The surface this binder covers is mostly helical and largely hydrophobic, with exposed aromatic rings and scattered polar and charged side chains. It belongs to the nicotinamide riboside transporter PnuC from an uncultured Caudovirales phage. All structures and outcomes here are model predictions, not experimental results.

Target sequence: MKQTLTNWWFNTATWMRKDYEEWPLRFCLEISAWAGSVGCAFGMTYFLPNPPLLPLYSIWVCSTLVYAWAAWTRGSFGMLANYALLFCIDTVGLTKLVLEALK

Starting minibinder, 71 residues: SIEAMIILFILHLQAFYVELEVNELERELRKNPDDEDIAKKIEERIITAIIIHLTIPLVIRATLIEAQHNN

The predicted pose of the binder on its target:
Amino acid sequence: MKQTLTNWWFNTATWMRKDYEEWPLRFCLEISAWAGSVGCAFGMTYFLPNPPLLPLYSIWVCSTLVYAWAAWTRGSFGMLANYALLFCIDTVGLTKLVLEALK
Amino acid sequence: SIEAMIILFILHLQAFYVELEVNELERELRKNPDDEDIAKKIEERIITAIIIHLTIPLVIRATLIEAQHNN
Repeated sequence: MKQTLTNWWFNTATWMRKDYEEWPLRFCLEISAWAGSVGCAFGMTYFLPNPPLLPLYSIWVCSTLVYAWAAWTRGSFGMLANYALLFCIDTVGLTKLVLEALK
Repeated sequence: SIEAMIILFILHLQAFYVELEVNELERELRKNPDDEDIAKKIEERIITAIIIHLTIPLVIRATLIEAQHNN
């Protein structure tokens, strides 16, 4: 158990360092997008029953676009497909929220 | 609820780790393009990432439904 967690942490730190060394700007954008995604998930949960869905979904779509861009620049077409799917799902949700707000 | 926030954080940590792992595996594949073992691992990790990214919205939706029922 402890050895598995130690290896997990070591791998995470090593792989983050490698990603940063490849392209510092892309790494910083990905960290920001991850933090935004986590914040959105917390915001949707913390502010129940009436979370402010419109701004939270907007941040989510932006984070997904950052991840899709990063996957594309790496040539990682499997991960690009993953994030493209998420983008479609998130955009449908955001569009519904915008249309409801315009009523 | 606090339980949902912990679950969502763990899911985001797992997604972050899997993305880092895929990036490393793809770096290794670029060094050894004919290595089928690495390519197989990448495919498995991408499938895992898709599952995690689909699970997060499901947990959020379940939390919203629970809050409405407890209203």

The binder lays two helices against the target. The first covers the target's W15, W34 and F42, while the second runs past its M79, L86 and W60. Mutations are always in the binder, and each mutant is made from the best design so far and compared with it.

Given I50->T/P57->R, the mutant is expected to bind far better than the starting design. Both positions are in the second helix. I50 only rests against the target's N82, whereas threonine hydrogen-bonds to it. P57 has no lasting contact, but arginine lies along the target's W60 and L86 and forms a salt bridge with D90. Removing a proline may also steady the helix. This mutant cannot divide the credit between the two mutations, and both are carried forward.

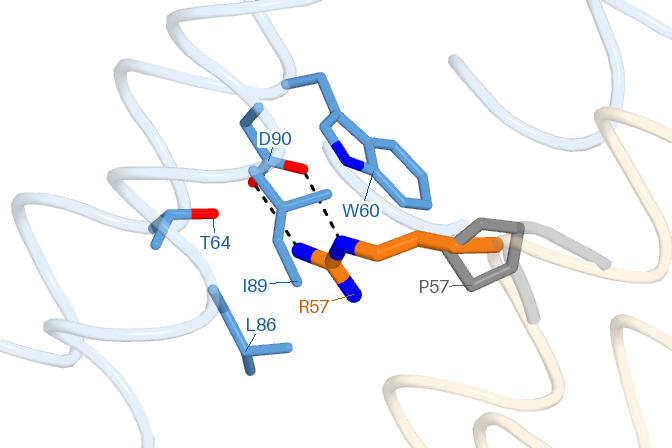
P57->R beside the target's W60, L86 and D90, with the old side chain gray, the new one orange and target residues blue. Only one of the repeated predictions is pictured each time, with dashes for its possible hydrogen bonds; the text counts only contacts that most of the models share.

E24->D, in the first helix, neither helps nor hurts predicted binding. Glutamate leans on the target's W15 and K18 and forms a salt bridge with the lysine. The shorter aspartate keeps that bridge and the W15 contact, and adds a hydrogen bond to W15. Either acid seems to serve, and E24 stays.

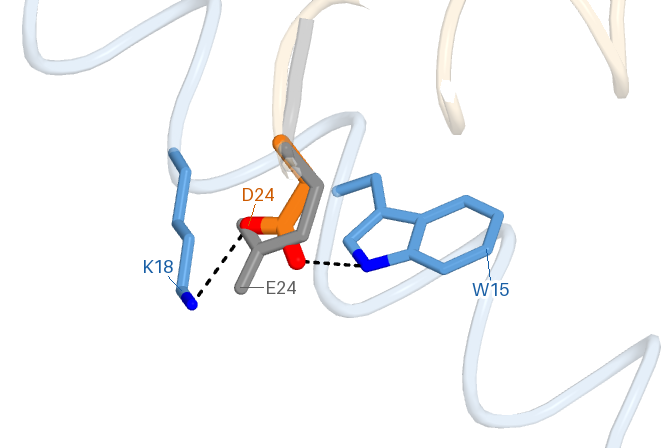
E24->D with the target's W15 and K18.

According to the prediction, E21->I makes the binder worse at holding the target. Both side chains touch the target's W15 from the first helix, but the binder's Y17, one turn away, loses its hydrogen bond to the target's N11. A branched hydrophobic residue may disturb that neighbor without improving the fit against the tryptophan.

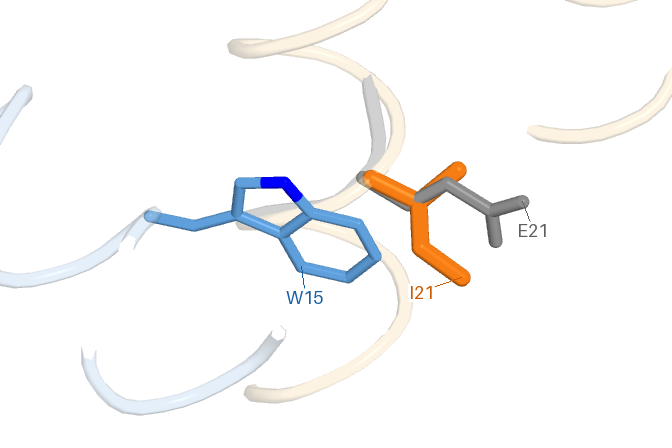
E21->I next to the target's W15.

The R57->Q mutant is predicted to bind less tightly than the best design so far. Glutamine still touches the target's W60 and hydrogen-bonds to D90, but the salt bridge and the L86 contact are gone, as is the packing of the binder's I56 against W60. A neutral hydrogen bond appears to be an incomplete substitute for a charge pair.

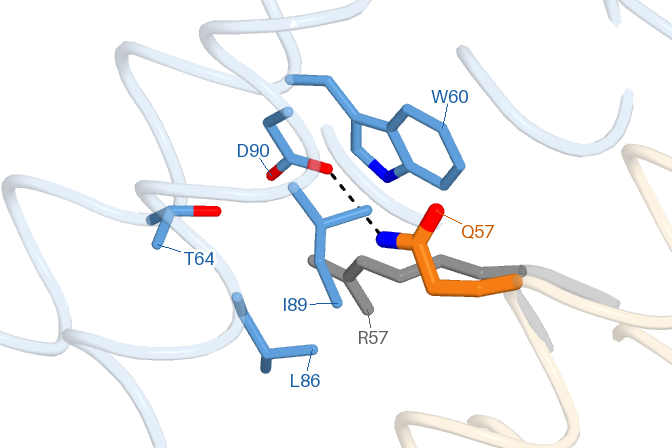
R57->Q near the target's W60, L86 and D90.

Between E19->D/N23->D and the best design so far, the prediction favors neither. In the first helix, position 19 keeps its hydrogen bond to the target's Y83, stops packing against the ring and no longer crowds the target's acidic E30. Position 23 exchanges a hydrogen bond to the target's D19 for a salt bridge with R74, but now puts negative charge near both D19 and E30. The gains and penalties plausibly cancel, and the pair is not kept.

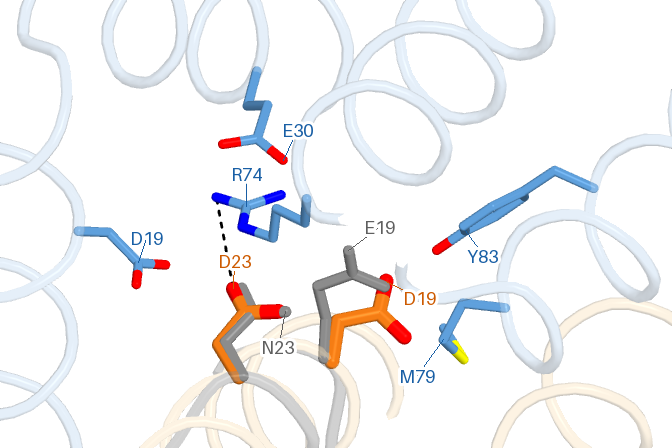
E19->D/N23->D among the target's D19, E30, R74 and Y83.

A4->E/N71->Y brings a large predicted loss of affinity. Position 4, early in the first helix, only grazes the target's T45 as either residue. Position 71, at the binder's C-terminus, rests on the target's P49 before and after. These contacts don't explain the drop, and neither mutation can be singled out.

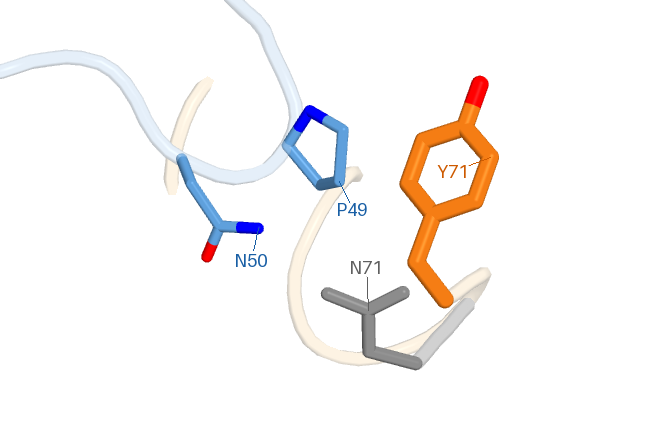
N71->Y beside the target's P49 and N50.

With Y17->F, binding is expected to fall short of the best design so far. This first-helix tyrosine sits against the target's W8 and W15 and hydrogen-bonds to N11. Phenylalanine keeps W8 and picks up T12, but loses W15 and the hydrogen bond. The hydroxyl probably both supplies a polar contact and helps position the ring.

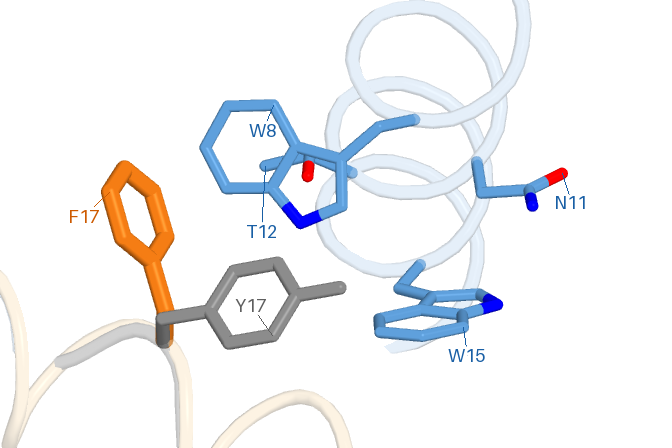
Y17->F among the target's W8, N11, T12 and W15.

R57->S hurts predicted binding badly. Serine makes no sustained contact with the target, so the packing against W60 and L86 and the salt bridge to D90 all disappear. It is presumably too short to reach across, and it fares worse than glutamine, which retains part of that network.

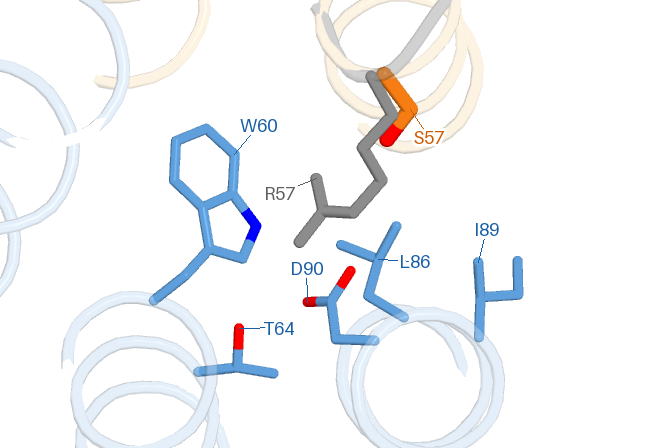
R57->S with the target's W60, L86 and D90.

The model has E21->V/R27->A holding the target less well. Valine still touches the target's W15, but alanine gives up the first-helix arginine's salt bridges to the target's D19 and E22 and its contact with K18. Hydrogen bonds from the binder's Y17 to N11 and from its N23 to D19 also vanish. The lost charge pairs are a reasonable suspect, but E21->I alone also weakens predicted binding, so either mutation could be responsible.

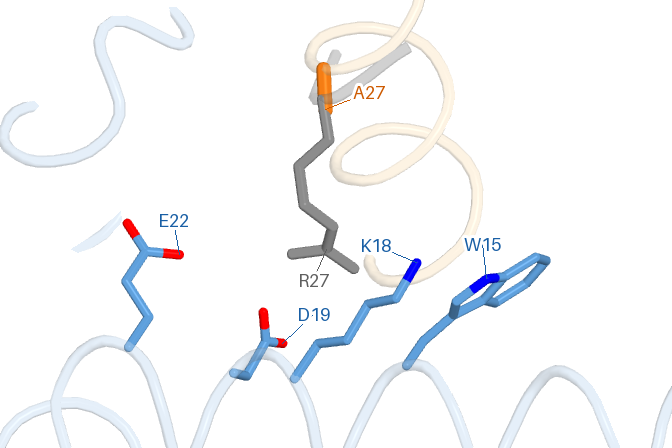
R27->A facing the target's K18, D19 and E22.

M5->W/E26->D is expected to bind more weakly than the best design so far. Near the start of the first helix, methionine nestles against the target's F42 and Y46. Tryptophan keeps Y46 and hydrogen-bonds to T45, but leaves F42. Toward the other end, aspartate keeps the hydrogen bond to the target's S76 but loses glutamate's packing there. Each mutation gives up a contact, and their effects can't be separated.

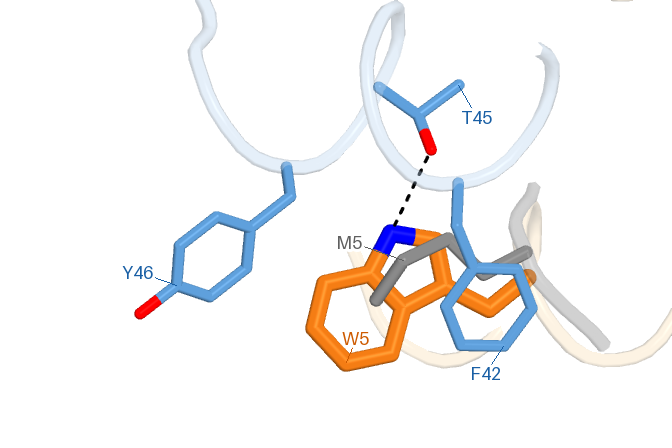
M5->W beside the target's F42, T45 and Y46.

Of R57->M and the best design so far, the latter is the better predicted binder by a wide margin. Methionine reaches the target's L86, I89 and D90, but loses W60 and cannot form a salt bridge. Length alone is evidently insufficient, and a nonpolar chain against the D90 carboxylate may leave that charge poorly satisfied.

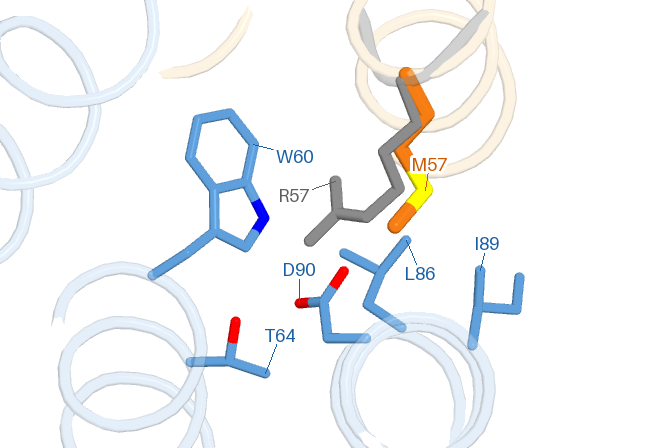
R57->M near the target's W60, L86, I89 and D90.

For H53->Y, the prediction is a loss of affinity. Histidine and tyrosine both pack against the target's Y83 and L86 from the second helix, so the contacts offer no clear explanation. The larger ring may simply fit less comfortably. The binder's H12 gains a hydrogen bond to the target's S37, but that bond appears in both tied and weaker mutants and is a poor guide.

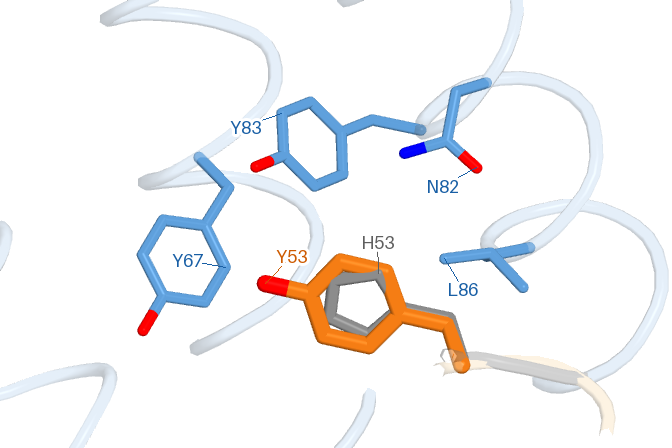
H53->Y with the target's Y67, N82, Y83 and L86.

Given E24->L, the mutant is expected to trail the best design so far. Leucine keeps the contact with the target's W15 but loses K18 entirely, and the binder's R27 also stops packing against that lysine. Since aspartate is tolerated here, the negative charge probably matters more than side-chain length.

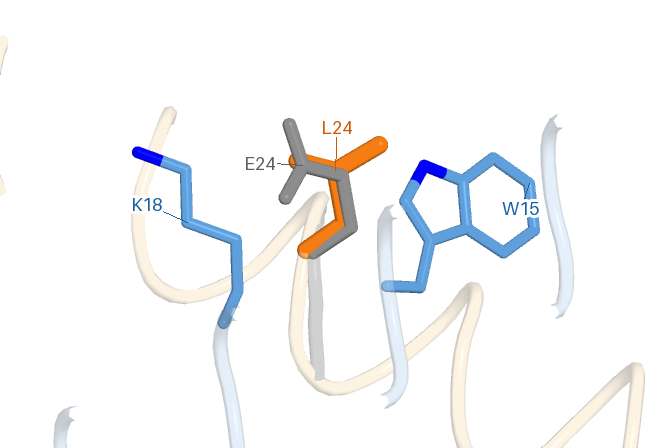
E24->L with the target's W15 and K18.

I2->K helps predicted binding. Neither residue, at the beginning of the first helix, keeps any contact with the target, so the interface doesn't account for the gain. Lysine might suit an exposed position better than isoleucine, though that is a guess. K2 joins T50 and R57 in the best design so far.

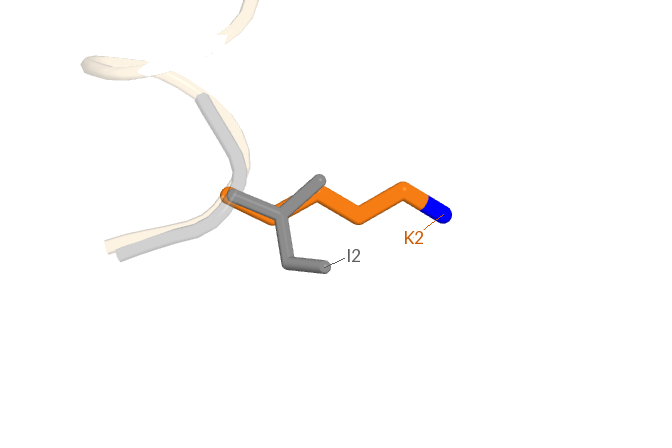
I2->K, with no target residue close enough to be drawn.

By the prediction, E21->F/N23->L loosens the binder's hold on the target. Phenylalanine touches the target's W15, as glutamate does. Leucine stays against the target's R74 but cannot make asparagine's hydrogen bond to D19. The binder's Y17 and E19 also lose packing against the target's N11 and Y83, respectively. The missing hydrogen bond may contribute, though every mutant with a hydrophobic residue at 21 is predicted to be weaker.

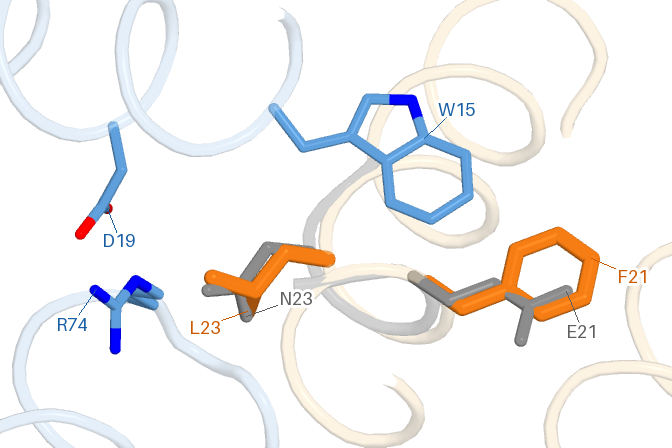
E21->F/N23->L near the target's W15, D19 and R74.

The E24->Q/R57->S mutant is predicted to bind far less tightly than the best design so far. Glutamine keeps the target's W15 but loses the salt bridge to K18, and serine again makes no lasting contact with W60, L86 or D90. R57->S causes a large predicted loss by itself, so this says little about glutamine at 24.

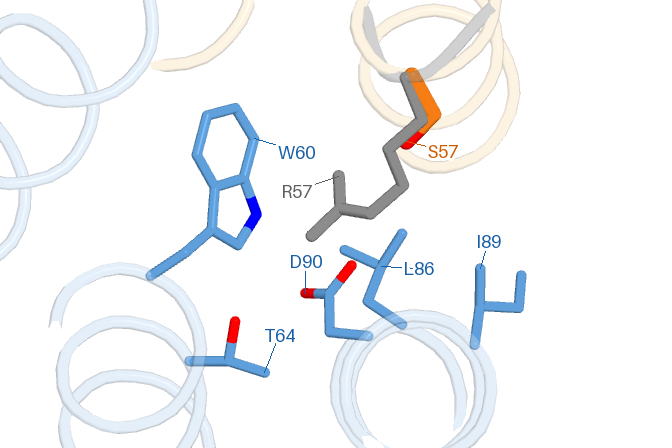
R57->S with the target's W60, L86 and D90.

Set against E24->W/I60->K, the best design so far is the stronger predicted binder. Tryptophan touches the target's W15 but lets go of K18. In the second helix, I60 fits among the target's A41, M44 and W60, whereas lysine keeps only M44. The binder's L54 also comes away from the target's L86. Losing a salt bridge and putting charge into a hydrophobic patch could each be costly.

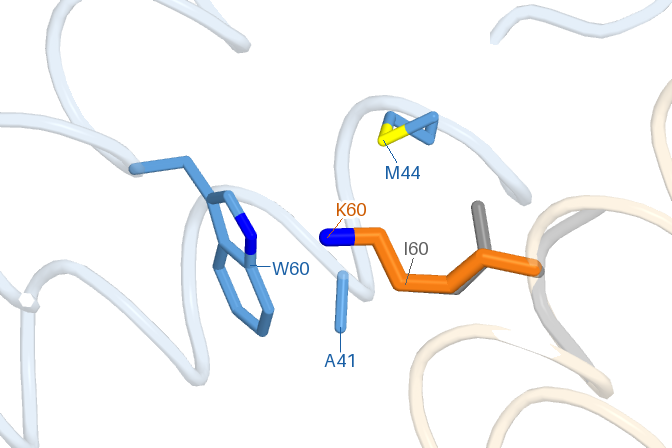
I60->K beside the target's A41, M44 and W60.

H53->N leaves predicted affinity about level. Asparagine keeps the contact with the target's L86 and drops the one with Y83. Taken with the tyrosine result, this suggests that the position needs no ring and accepts a smaller side chain more readily than a larger one. H53 stays.

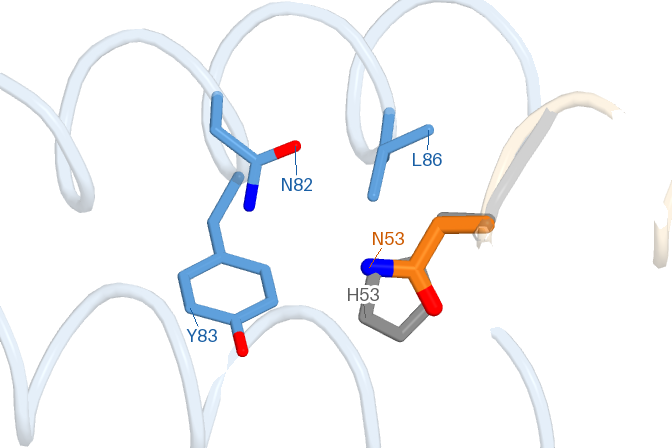
H53->N with the target's N82, Y83 and L86.

The best design overall carries I2->K/I50->T/P57->R and is predicted to bind far better than the starting design.

Final sequence: SKEAMIILFILHLQAFYVELEVNELERELRKNPDDEDIAKKIEERIITATIIHLTIRLVIRATLIEAQHNN

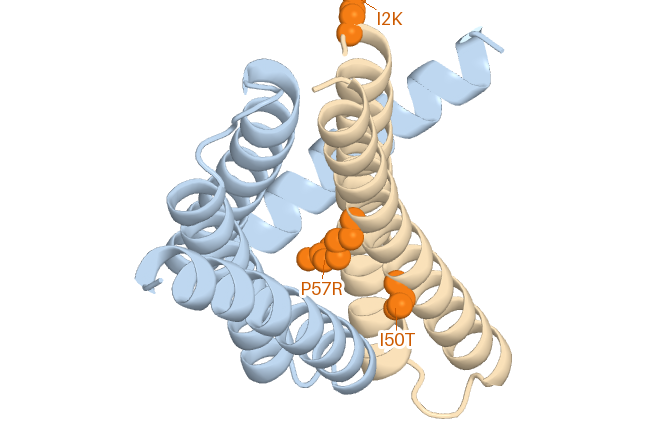
The final complex, with the target pale blue, the binder pale orange and side chains that differ from the start as orange spheres.

The predictions favor a hydrophobic interface with well-matched polar partners, most clearly at binder position 57. Arginine there both packs against the target's W60 and L86 and pairs with D90, and glutamine, serine and methionine all fall short. They also favor an acid at 24 for the target's K18, tyrosine at 17 for N11 and the nearby tryptophans, glutamate at 21, and histidine or asparagine at 53. Lysine is preferred to isoleucine at 2, for reasons the contacts don't reveal.

The evidence for the binder's M5, N23, R27, T50 and I60 comes only from paired mutations, but it fits hydrophobic side chains against the target's F42 and M44, polar partners for its D19 and N82, and a positive charge near D19 and E22. The binder's F9, H12, L13, F16 and L20 supply much of the remaining modelled packing, around the target's M16, W34 and F42, and are untested.

What the predictions discourage is removing the charge at 24 or 57, dropping the hydroxyl at 17, putting tyrosine at 53, combining A4->E with N71->Y, and making 21 or 24 hydrophobic just because the target offers a tryptophan next door.